# Substitutions in a nanobody against a Colletotrichum RanBP2-type domain-containing protein

The surface covered by the starting nanobody combined loops and neighbouring strands of its target, a RanBP2-type domain-containing protein from Colletotrichum. The loops offered exposed backbone, small polar side chains and prolines, while the strands presented a tyrosine, a glutamine and several aliphatic side chains.

Target sequence: MPGHKHSSSSSRGTGGSSKRPSKPAVTYTWVWYCSNCSTGPLNASTDSACPSCQHWRCEYCSVQQVALPANR

Starting nanobody: QVQLVESGGGMVQPGGSLRLSCAASGFTSDDYNDSWVRRAPGKGPEWVSVIKSRNGRTSYADSVEGRFTISRDNAKNTLYLQMNSLKPEDTALYYCARLDFSGREPEEYWGQGTQVTVSS

Predicted starting complex, target first:
């Protein structure tokens, strides 16, 4: 099993040229999307269940690392 | 090439209102979820609201339900967040985000954010 498939979430910023902010400092944070209703991005540290459908985060819920501008 | 650009932020007193806009350009899919997400200083992202293109359904975080309204103008390809009865705890950098389902796997896109400051 190639290891680069399940470890590549941080490289998703492919063809979308404006996905990453071009402003100064960024922070990296983890978000997830509900596998039941696709609601997200949800905070992987504080949201253990989907606020829309009450689905608990599970192994099928997508988890992504995103770069966001730091709040000034 | 695709882009999301937020605008409409500013300073407002508690109890006030603002409407945020998010202009989408370059997207060709009609199957996506548009969300508002906010970050207060020193905090992680907090999901605020979502509107789904496929069925128009909306959902809100408990902290904003009844005060905020998400909507979309398909002719202008623009997402809105109407924020009423604003509180100091609503102070944050507000981003729009799209989860696009047109490809082999969902792709996420983010704007650069617009600042909302609620203070007396």
């Amino acid at each position: 099993m190639p290891g680069h498939k399940h470890s590549s979430s941080s490289s998703r910023g492919t063809g979308g040229s404006s996905k990453r902010p071009s402003k100064p400092a960024v922070t990296y944070t983890w978000v997830w999307y509900c596998s039941n209703c696709s609601t997200g991005p949800l905070n992987a540290s504080t949201d253990s269940a989907c606020p829309s459908c009450q689905h608990w985060r599970c192994e099928y819920c997508s988890v992504q690392q995103v770069a966001l501008p730091a709040n000034r | 090439q695709v882009q999301l650009v937020e605008s409409g932020g500013g300073m407002v007193q508690p109890g006030g209102s603002l409407r945020l806009s998010c202009a989408a350009s370059g997207f060709t899919s009609d199957d996506y979820n548009d969300s508002w997400v906010r970050r207060a200083p020193g905090k992680g992202p907090e999901w605020v609201s979502v509107i789904k293109s496929r069925n128009g359904r909306t959902s809100y975080a408990d902290s904003v339900e009844g005060r905020f309204t998400i909507s979309r103008d398909n002719a202008k390809n623009t997402l809105y967040l109407q924020m009423n009865s604003l509180k100091p705890e609503d102070t944050a950098l507000y981003y729009c985000a799209r989860l696009d389902f047109s490809g082999r796997e969902p792709e996420e896109y983010w704007g650069q954010g617009t600042q909302v400051t609620v203070s007396s």

All structures and outcomes here were predicted by computation, and none was tested experimentally. Residues were numbered sequentially along each chain, without an antibody numbering scheme.

At the start, the binder's framework residues Val37, Trp47 and Trp110 gathered around target Pro41, and its Arg39, Tyr95 and Trp110 lay against target Leu68. CDR1 and CDR2 hydrogen-bonded to the target's loops, while CDR3 reached target Tyr33 and Gln64 on the strands.

## Glu108Tyr

The first candidate replaced Glu108 in the binder's CDR3, which hydrogen-bonded to target Tyr33 and rested against both Tyr33 and Gln64. Predicted affinity for the target after Glu108Tyr was essentially unchanged, so the starting design remained the running best.

The new ring touched the same two residues without the hydrogen bond. The pose shifted, and binder Phe101 came away from target Ser38. Packing by the larger side chain may have offset these losses.

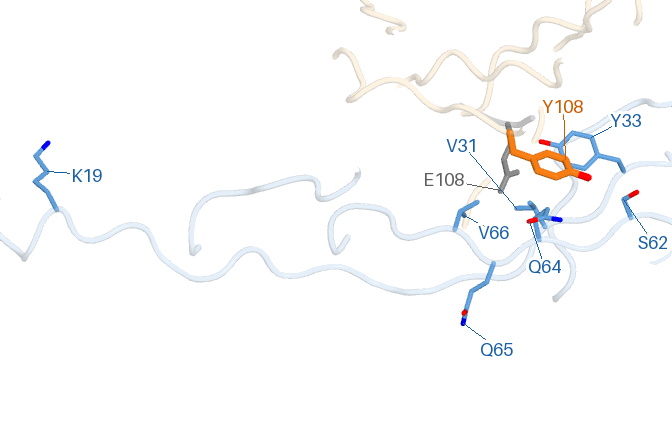
Glu108Tyr, with the old side chain in gray, the new one in orange and target residues, including Tyr33 and Gln64, in blue. In every panel, a dashed line is a polar contact in that particular model; a bond that most other predictions lack is treated as absent in the text.

## Lys52Thr + Glu105Trp + Glu108Ile

Binder Lys52, in CDR2, hydrogen-bonded to the backbone of target Cys37. In CDR3, Glu105 had no stable contact, and Glu108 met target Tyr33 and Gln64. In the predictions, this variant seemed to bind less strongly than the running best, and it was dropped.

No reliable pose emerged. Isoleucine could not have supplied the side-chain hydrogen bond at position 108, but tyrosine had lost that bond at no evident cost, so the cause remained open.

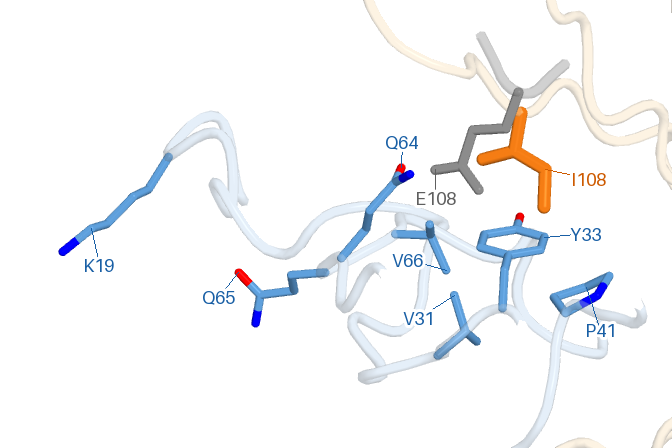
Glu108Ile with target residues including Val31, Tyr33 and Gln64.

## Asn33Asp + Glu107Pro

Binder Asn33, in CDR1, hydrogen-bonded to the backbone of target Ser38, whereas Glu107 in CDR3 had no lasting partner. The pair of substitutions was predicted to leave the nanobody far less able to bind, and was discarded.

The candidate could not be placed with confidence. Aspartate lacks asparagine's hydrogen-bond donor, and proline restricts a loop's backbone, so either could have been responsible.

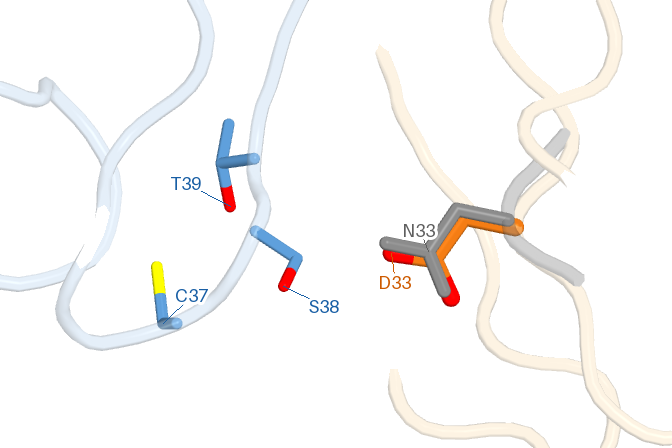
Asn33Asp, laid onto the earlier design's pose, with target Cys37, Ser38 and Thr39.

## Lys52Asp + Arg54Asn + Leu99Ala

In the binder's CDR2, Lys52 bonded to the backbone of target Cys37 and Arg54 made no consistent contact. Leu99 in CDR3 leaned on target Tyr33. The computed outcome for engagement of the target was a large loss, and the starting design stayed.

With the pose uncertain, no new contacts could be read. Removing two positive charges from CDR2 while adding a negative one may have mattered, but this was not separated from the shortening of Leu99.

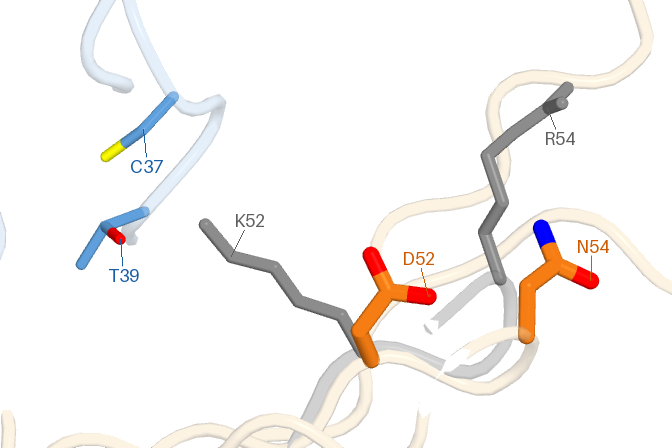
Lys52Asp + Arg54Asn, laid onto the earlier design's pose, with target Cys37 and Thr39.

## Ser35Thr + Pro106Glu + Glu107Ala

Binder Ser35, in CDR1, hydrogen-bonded to the backbone of target Gly40. Neither Pro106 nor Glu107 in CDR3 held a steady contact. Modelled affinity after these substitutions was about the same, and they were not carried forward.

The nanobody adopted a different pose. Its Thr35 lay against target Leu68 and Pro69, Glu106 grazed target Thr27 and Ala70, and Ala107 found no regular partner. A similar outcome thus concealed a different interface.

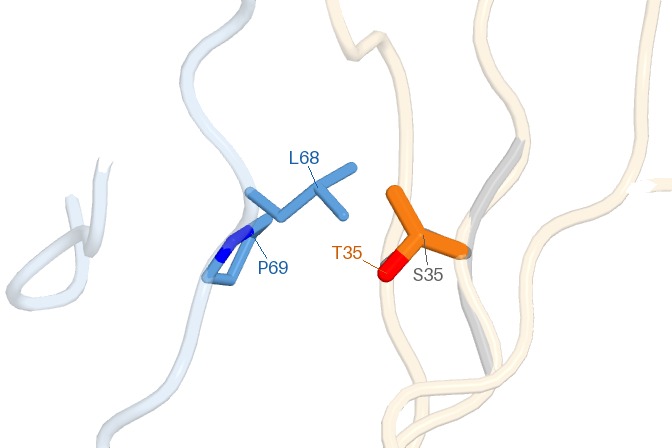
Ser35Thr with target Leu68 and Pro69, the old binder laid onto the new pose.

## Glu105Tyr

This candidate changed only Glu105, a CDR3 residue with no persistent target contact. In the model, the variant seemed to bind more strongly than the running best, and it took that place.

Tyr105 had no persistent contact either, so the contacts did not explain the gain. An indirect effect on the loop's charge or shape was possible.

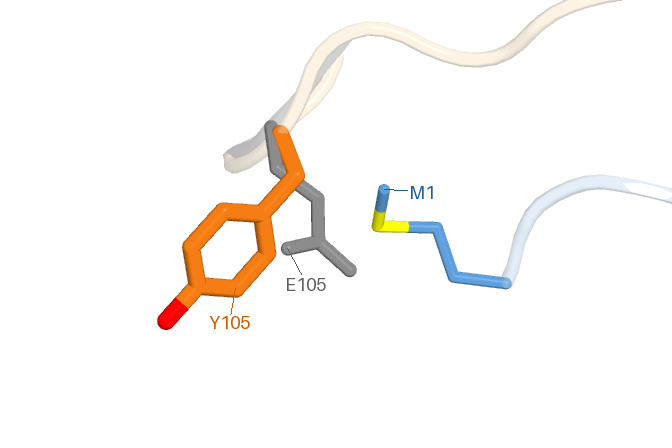
Glu105Tyr with target Met1, the old binder laid onto the new pose.

## Asn33Gly

With Tyr105 in place, this substitution removed the side chain of binder Asn33, the CDR1 residue bonded to the backbone of target Ser38. It was predicted to leave the nanobody much less able to bind, and Asn33 was retained.

No dependable pose was found. As a lone substitution, it showed that position 33 mattered, probably because glycine gave up the link to target Ser38, made CDR1 more flexible, or both.

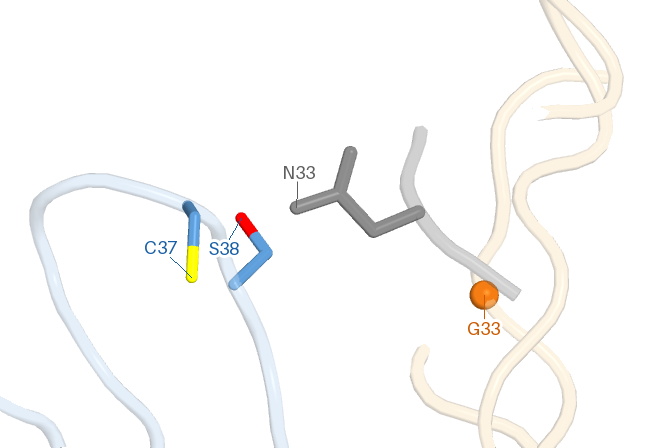
Asn33Gly with target Cys37 and Ser38.

## Ser59Asp + Leu99Phe + Pro106Ile

Binder Ser59, in CDR2, hydrogen-bonded to target Ser52. In CDR3, Leu99 touched target Tyr33 and Pro106 had no stable contact. The predicted result for target engagement was a large loss, leaving the running best as it was.

The pose was unresolved. A charge beside target Ser52, crowding at target Tyr33 and a looser CDR3 were all plausible causes that this candidate could not distinguish.

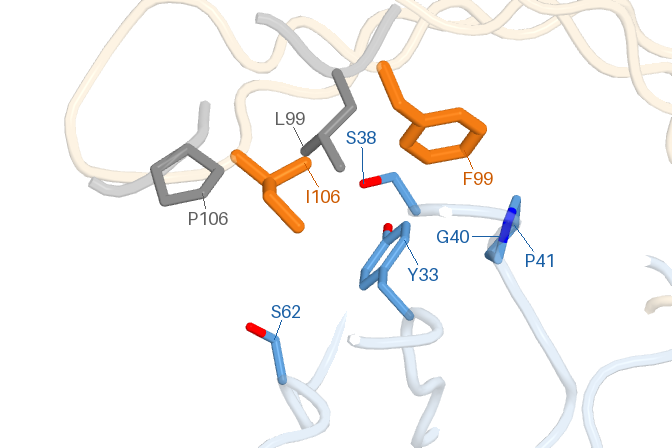
Leu99Phe + Pro106Ile with target residues including Tyr33, Pro41 and Ser62.

## Lys52Asn + Leu99Ala + Glu108Gln

Binder Lys52 bonded to the backbone of target Cys37, and Leu99 rested on target Tyr33. Glu108 hydrogen-bonded to that tyrosine and lay against target His6, Tyr33 and Gln64. Predicted affinity after the three substitutions improved, and the candidate became the running best.

Asn52 made no steady contact, while Ala99 still reached target Tyr33. Gln108 hydrogen-bonded to target Tyr33, Gln64 and the backbone of Gln65. Binder Pro106 also settled against target Ser62 and bonded through its backbone to Gln64.

Glutamine can donate as well as accept hydrogen bonds, which may have suited these strands better than glutamate, although its effect was not isolated. Leu99Ala had also appeared in a much poorer candidate, illustrating how little a combined outcome says about one member.

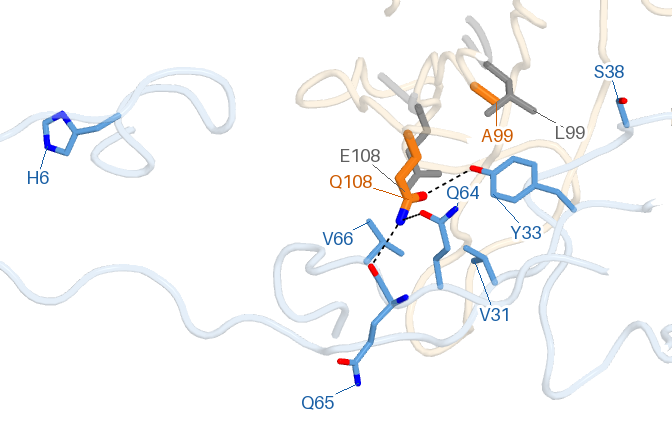
Leu99Ala + Glu108Gln with target residues including Tyr33, Gln64 and Gln65.

## Ser35Asn + Ala99Asp

Binder Ser35 bonded to the backbone of target Gly40, and the newly adopted Ala99 touched target Tyr33. This variant was expected to be far less able to bind the target, and it was set aside.

It gave no trustworthy pose. Asparagine may have been too long for the close approach to the target's loop, or aspartate too costly to bury beside an aromatic ring.

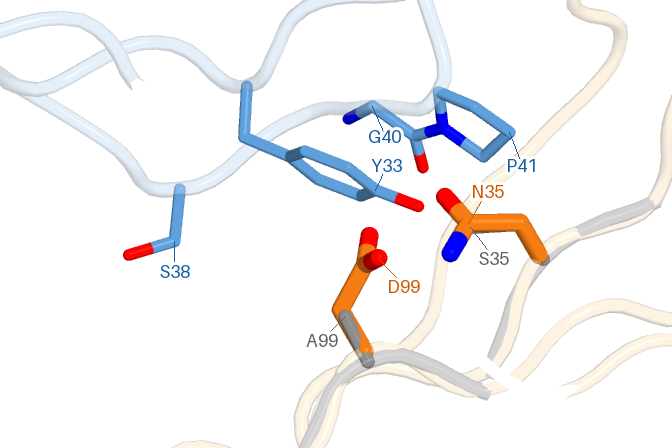
Ser35Asn + Ala99Asp, laid onto the earlier design's pose, with target Tyr33, Ser38, Gly40 and Pro41.

## Ser59Phe

This substitution replaced the CDR2 serine that hydrogen-bonded to target Ser52. By prediction, the variant seemed to bind far less strongly than the running best, so Ser59 stayed.

Phe59 lay against target Ser52 but made no hydrogen bond. A bulky nonpolar ring was apparently a poor exchange for a small hydroxyl at this polar spot.

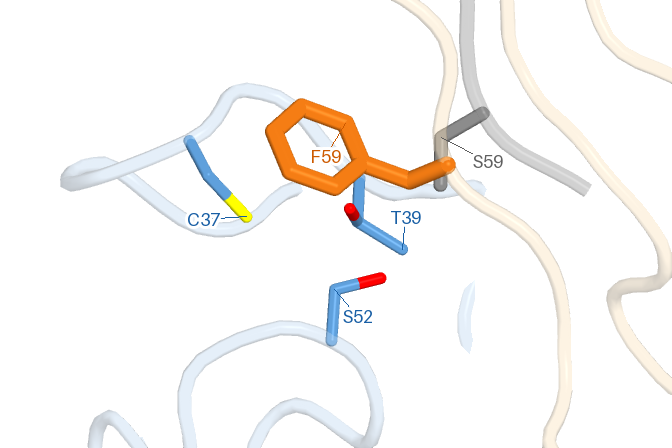
Ser59Phe with target Cys37, Thr39 and Ser52.

## Asn33Arg + Ala97Val

Binder Asn33 bonded to the backbone of target Ser38, and Ala97, at the base of CDR3, touched target Pro41. Together the substitutions were predicted to leave the nanobody better able to bind, and both entered the running best.

Arg33 hydrogen-bonded to target Ser38 and also packed against it, while Val97 kept the contact with Pro41. Binder Phe101 and Gln108 both gained packing against target Tyr33. Arginine's reach and donor groups may have suited the loop, and valine may have fitted the proline ring more snugly, but neither could be credited alone.

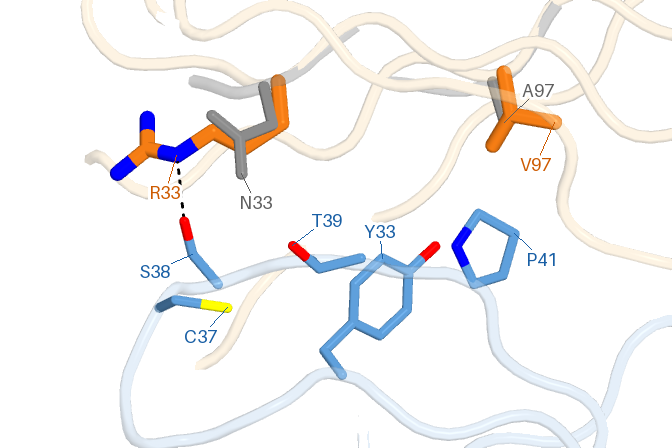
Asn33Arg + Ala97Val with target residues including Tyr33, Ser38 and Pro41.

## Asn52Phe + Gln108Phe

Binder Asn52 only brushed target Ser38, whereas Gln108 both hydrogen-bonded to and lay against target Tyr33 and Gln64. Computed affinity after these substitutions was sharply reduced, and neither was kept.

Phe52 scarcely reached target Cys37. Phe108 preserved the packing without the hydrogen bonds. Binder Phe101 and Pro106 both lost target Tyr33, and Pro106 also lost Ser62. Tyrosine had earlier matched glutamate at position 108, so the likely cost was the loss of the CDR3 arrangement that had since formed around glutamine. A contribution from Phe52 could not be excluded.

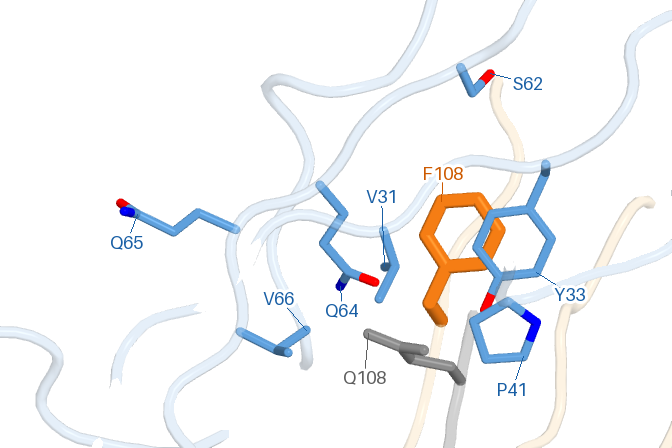
Gln108Phe with target residues including Tyr33, Ser62 and Gln64.

## Ser35Thr

Here threonine alone replaced binder Ser35, the CDR1 partner of the backbone of target Gly40. The modelled outcome for engagement of the target was no appreciable change, and serine was retained.

Thr35 kept the hydrogen bond and added contact with target Pro41. The conserved hydroxyl probably explained the tolerance, while the extra methyl group brought no evident benefit.

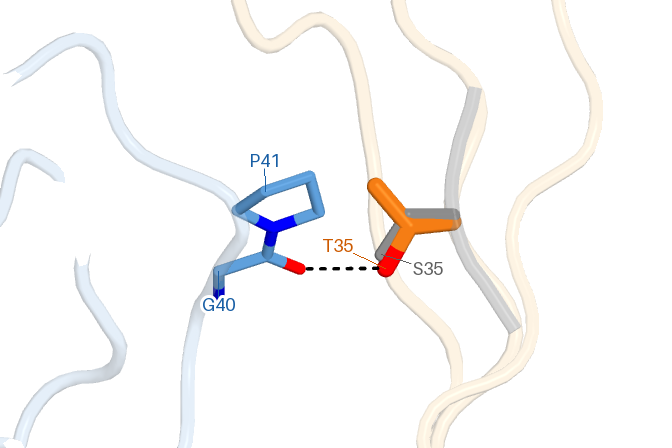
Ser35Thr with target Gly40 and Pro41.

## Phe101Asn

Binder Phe101, in CDR3, lay against both target Tyr33 and Ser38. Predicted affinity after Phe101Asn was greatly reduced, and the running best stood.

Asn101 had no lasting contact, and binder Arg33 lost its hydrogen bond to target Ser38. The ring had probably bridged the target's strand and loop while helping to position the arginine.

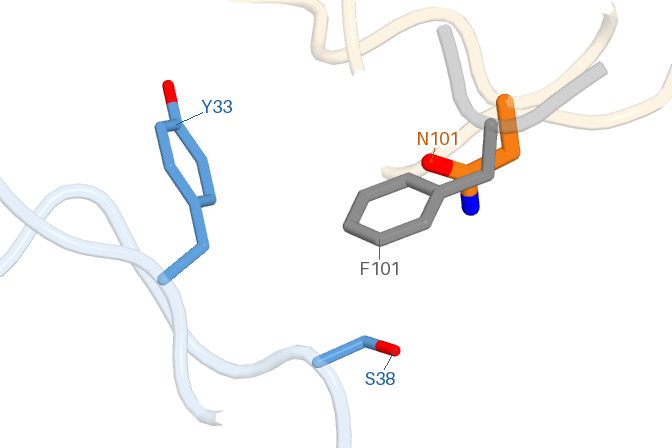
Phe101Asn with target Tyr33 and Ser38.

## Arg33Thr + Phe101Glu

Binder Arg33 bonded to and rested on target Ser38, while Phe101 spanned target Tyr33 and Ser38. In the predictions, this variant seemed to bind much less strongly than the running best, and it was rejected.

Its placement was uncertain. Loss of the ring could have sufficed, given the result for Phe101Asn, and the short threonine may also have failed to reach target Ser38.

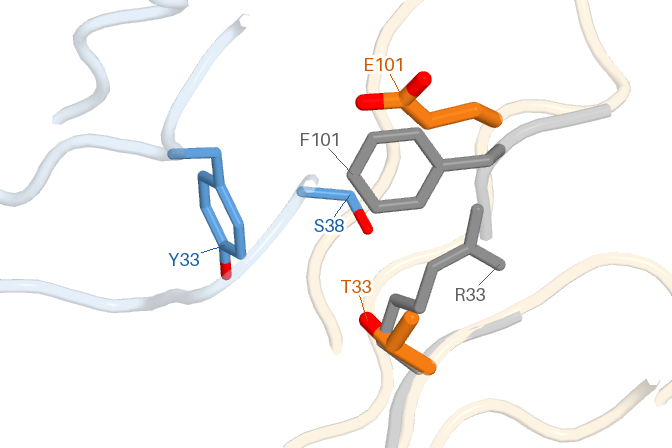
Arg33Thr + Phe101Glu, laid onto the earlier design's pose, with target Tyr33 and Ser38.

## Asn33Arg + Lys52Asn + Ala97Val + Leu99Ala + Glu105Tyr + Glu108Gln

The best design overall carried these six substitutions. It was predicted to bind far better than the starting nanobody, with a confidently modelled interface.

Final nanobody: QVQLVESGGGMVQPGGSLRLSCAASGFTSDDYRDSWVRRAPGKGPEWVSVINSRNGRTSYADSVEGRFTISRDNAKNTLYLQMNSLKPEDTALYYCVRADFSGRYPEQYWGQGTQVTVSS

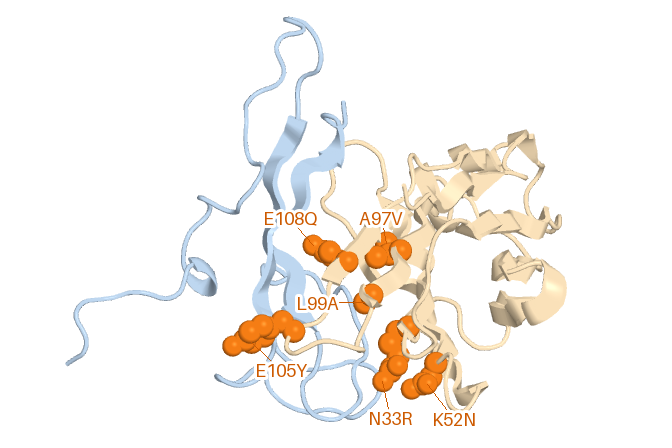
The whole final complex, with the target in pale blue, the binder in pale orange and the side chains that differ from the start as orange spheres.

## What the predictions favored against this target

The modelled interface rested on a largely hydrophobic framework face that was never varied. Binder Val37 and Trp110 met target Pro41, Trp47 covered the surrounding loop, and Arg39, Pro45, Tyr95 and Trp110 met target Leu68.

In the binder's CDRs, single substitutions most clearly supported an aromatic ring at 101, a hydrogen-bonding side chain at 33 and a small hydroxyl at 59. Serine and threonine served about equally at 35. Tyrosine was favored over glutamate at 105 for reasons the contacts did not reveal. Arg33 with Val97, and Gln108 with Asn52 and Ala99, were favored as groups, suggesting compact nonpolar residues at 97 and 99 and a neutral amide at 108 facing target Tyr33 and Gln64.

The predictions argued against glycine at 33, phenylalanine at 59 and asparagine at 101. With less certainty, because other substitutions came along, they also disfavored aspartate at 33, 52, 59 or 99, glutamate at 101, asparagine at 35 and purely nonpolar side chains at 108. Overall, they favored close packing around target Tyr33 and Pro41, flanked by hydrogen bonds to target Ser38, Gly40, Ser52 and Gln64.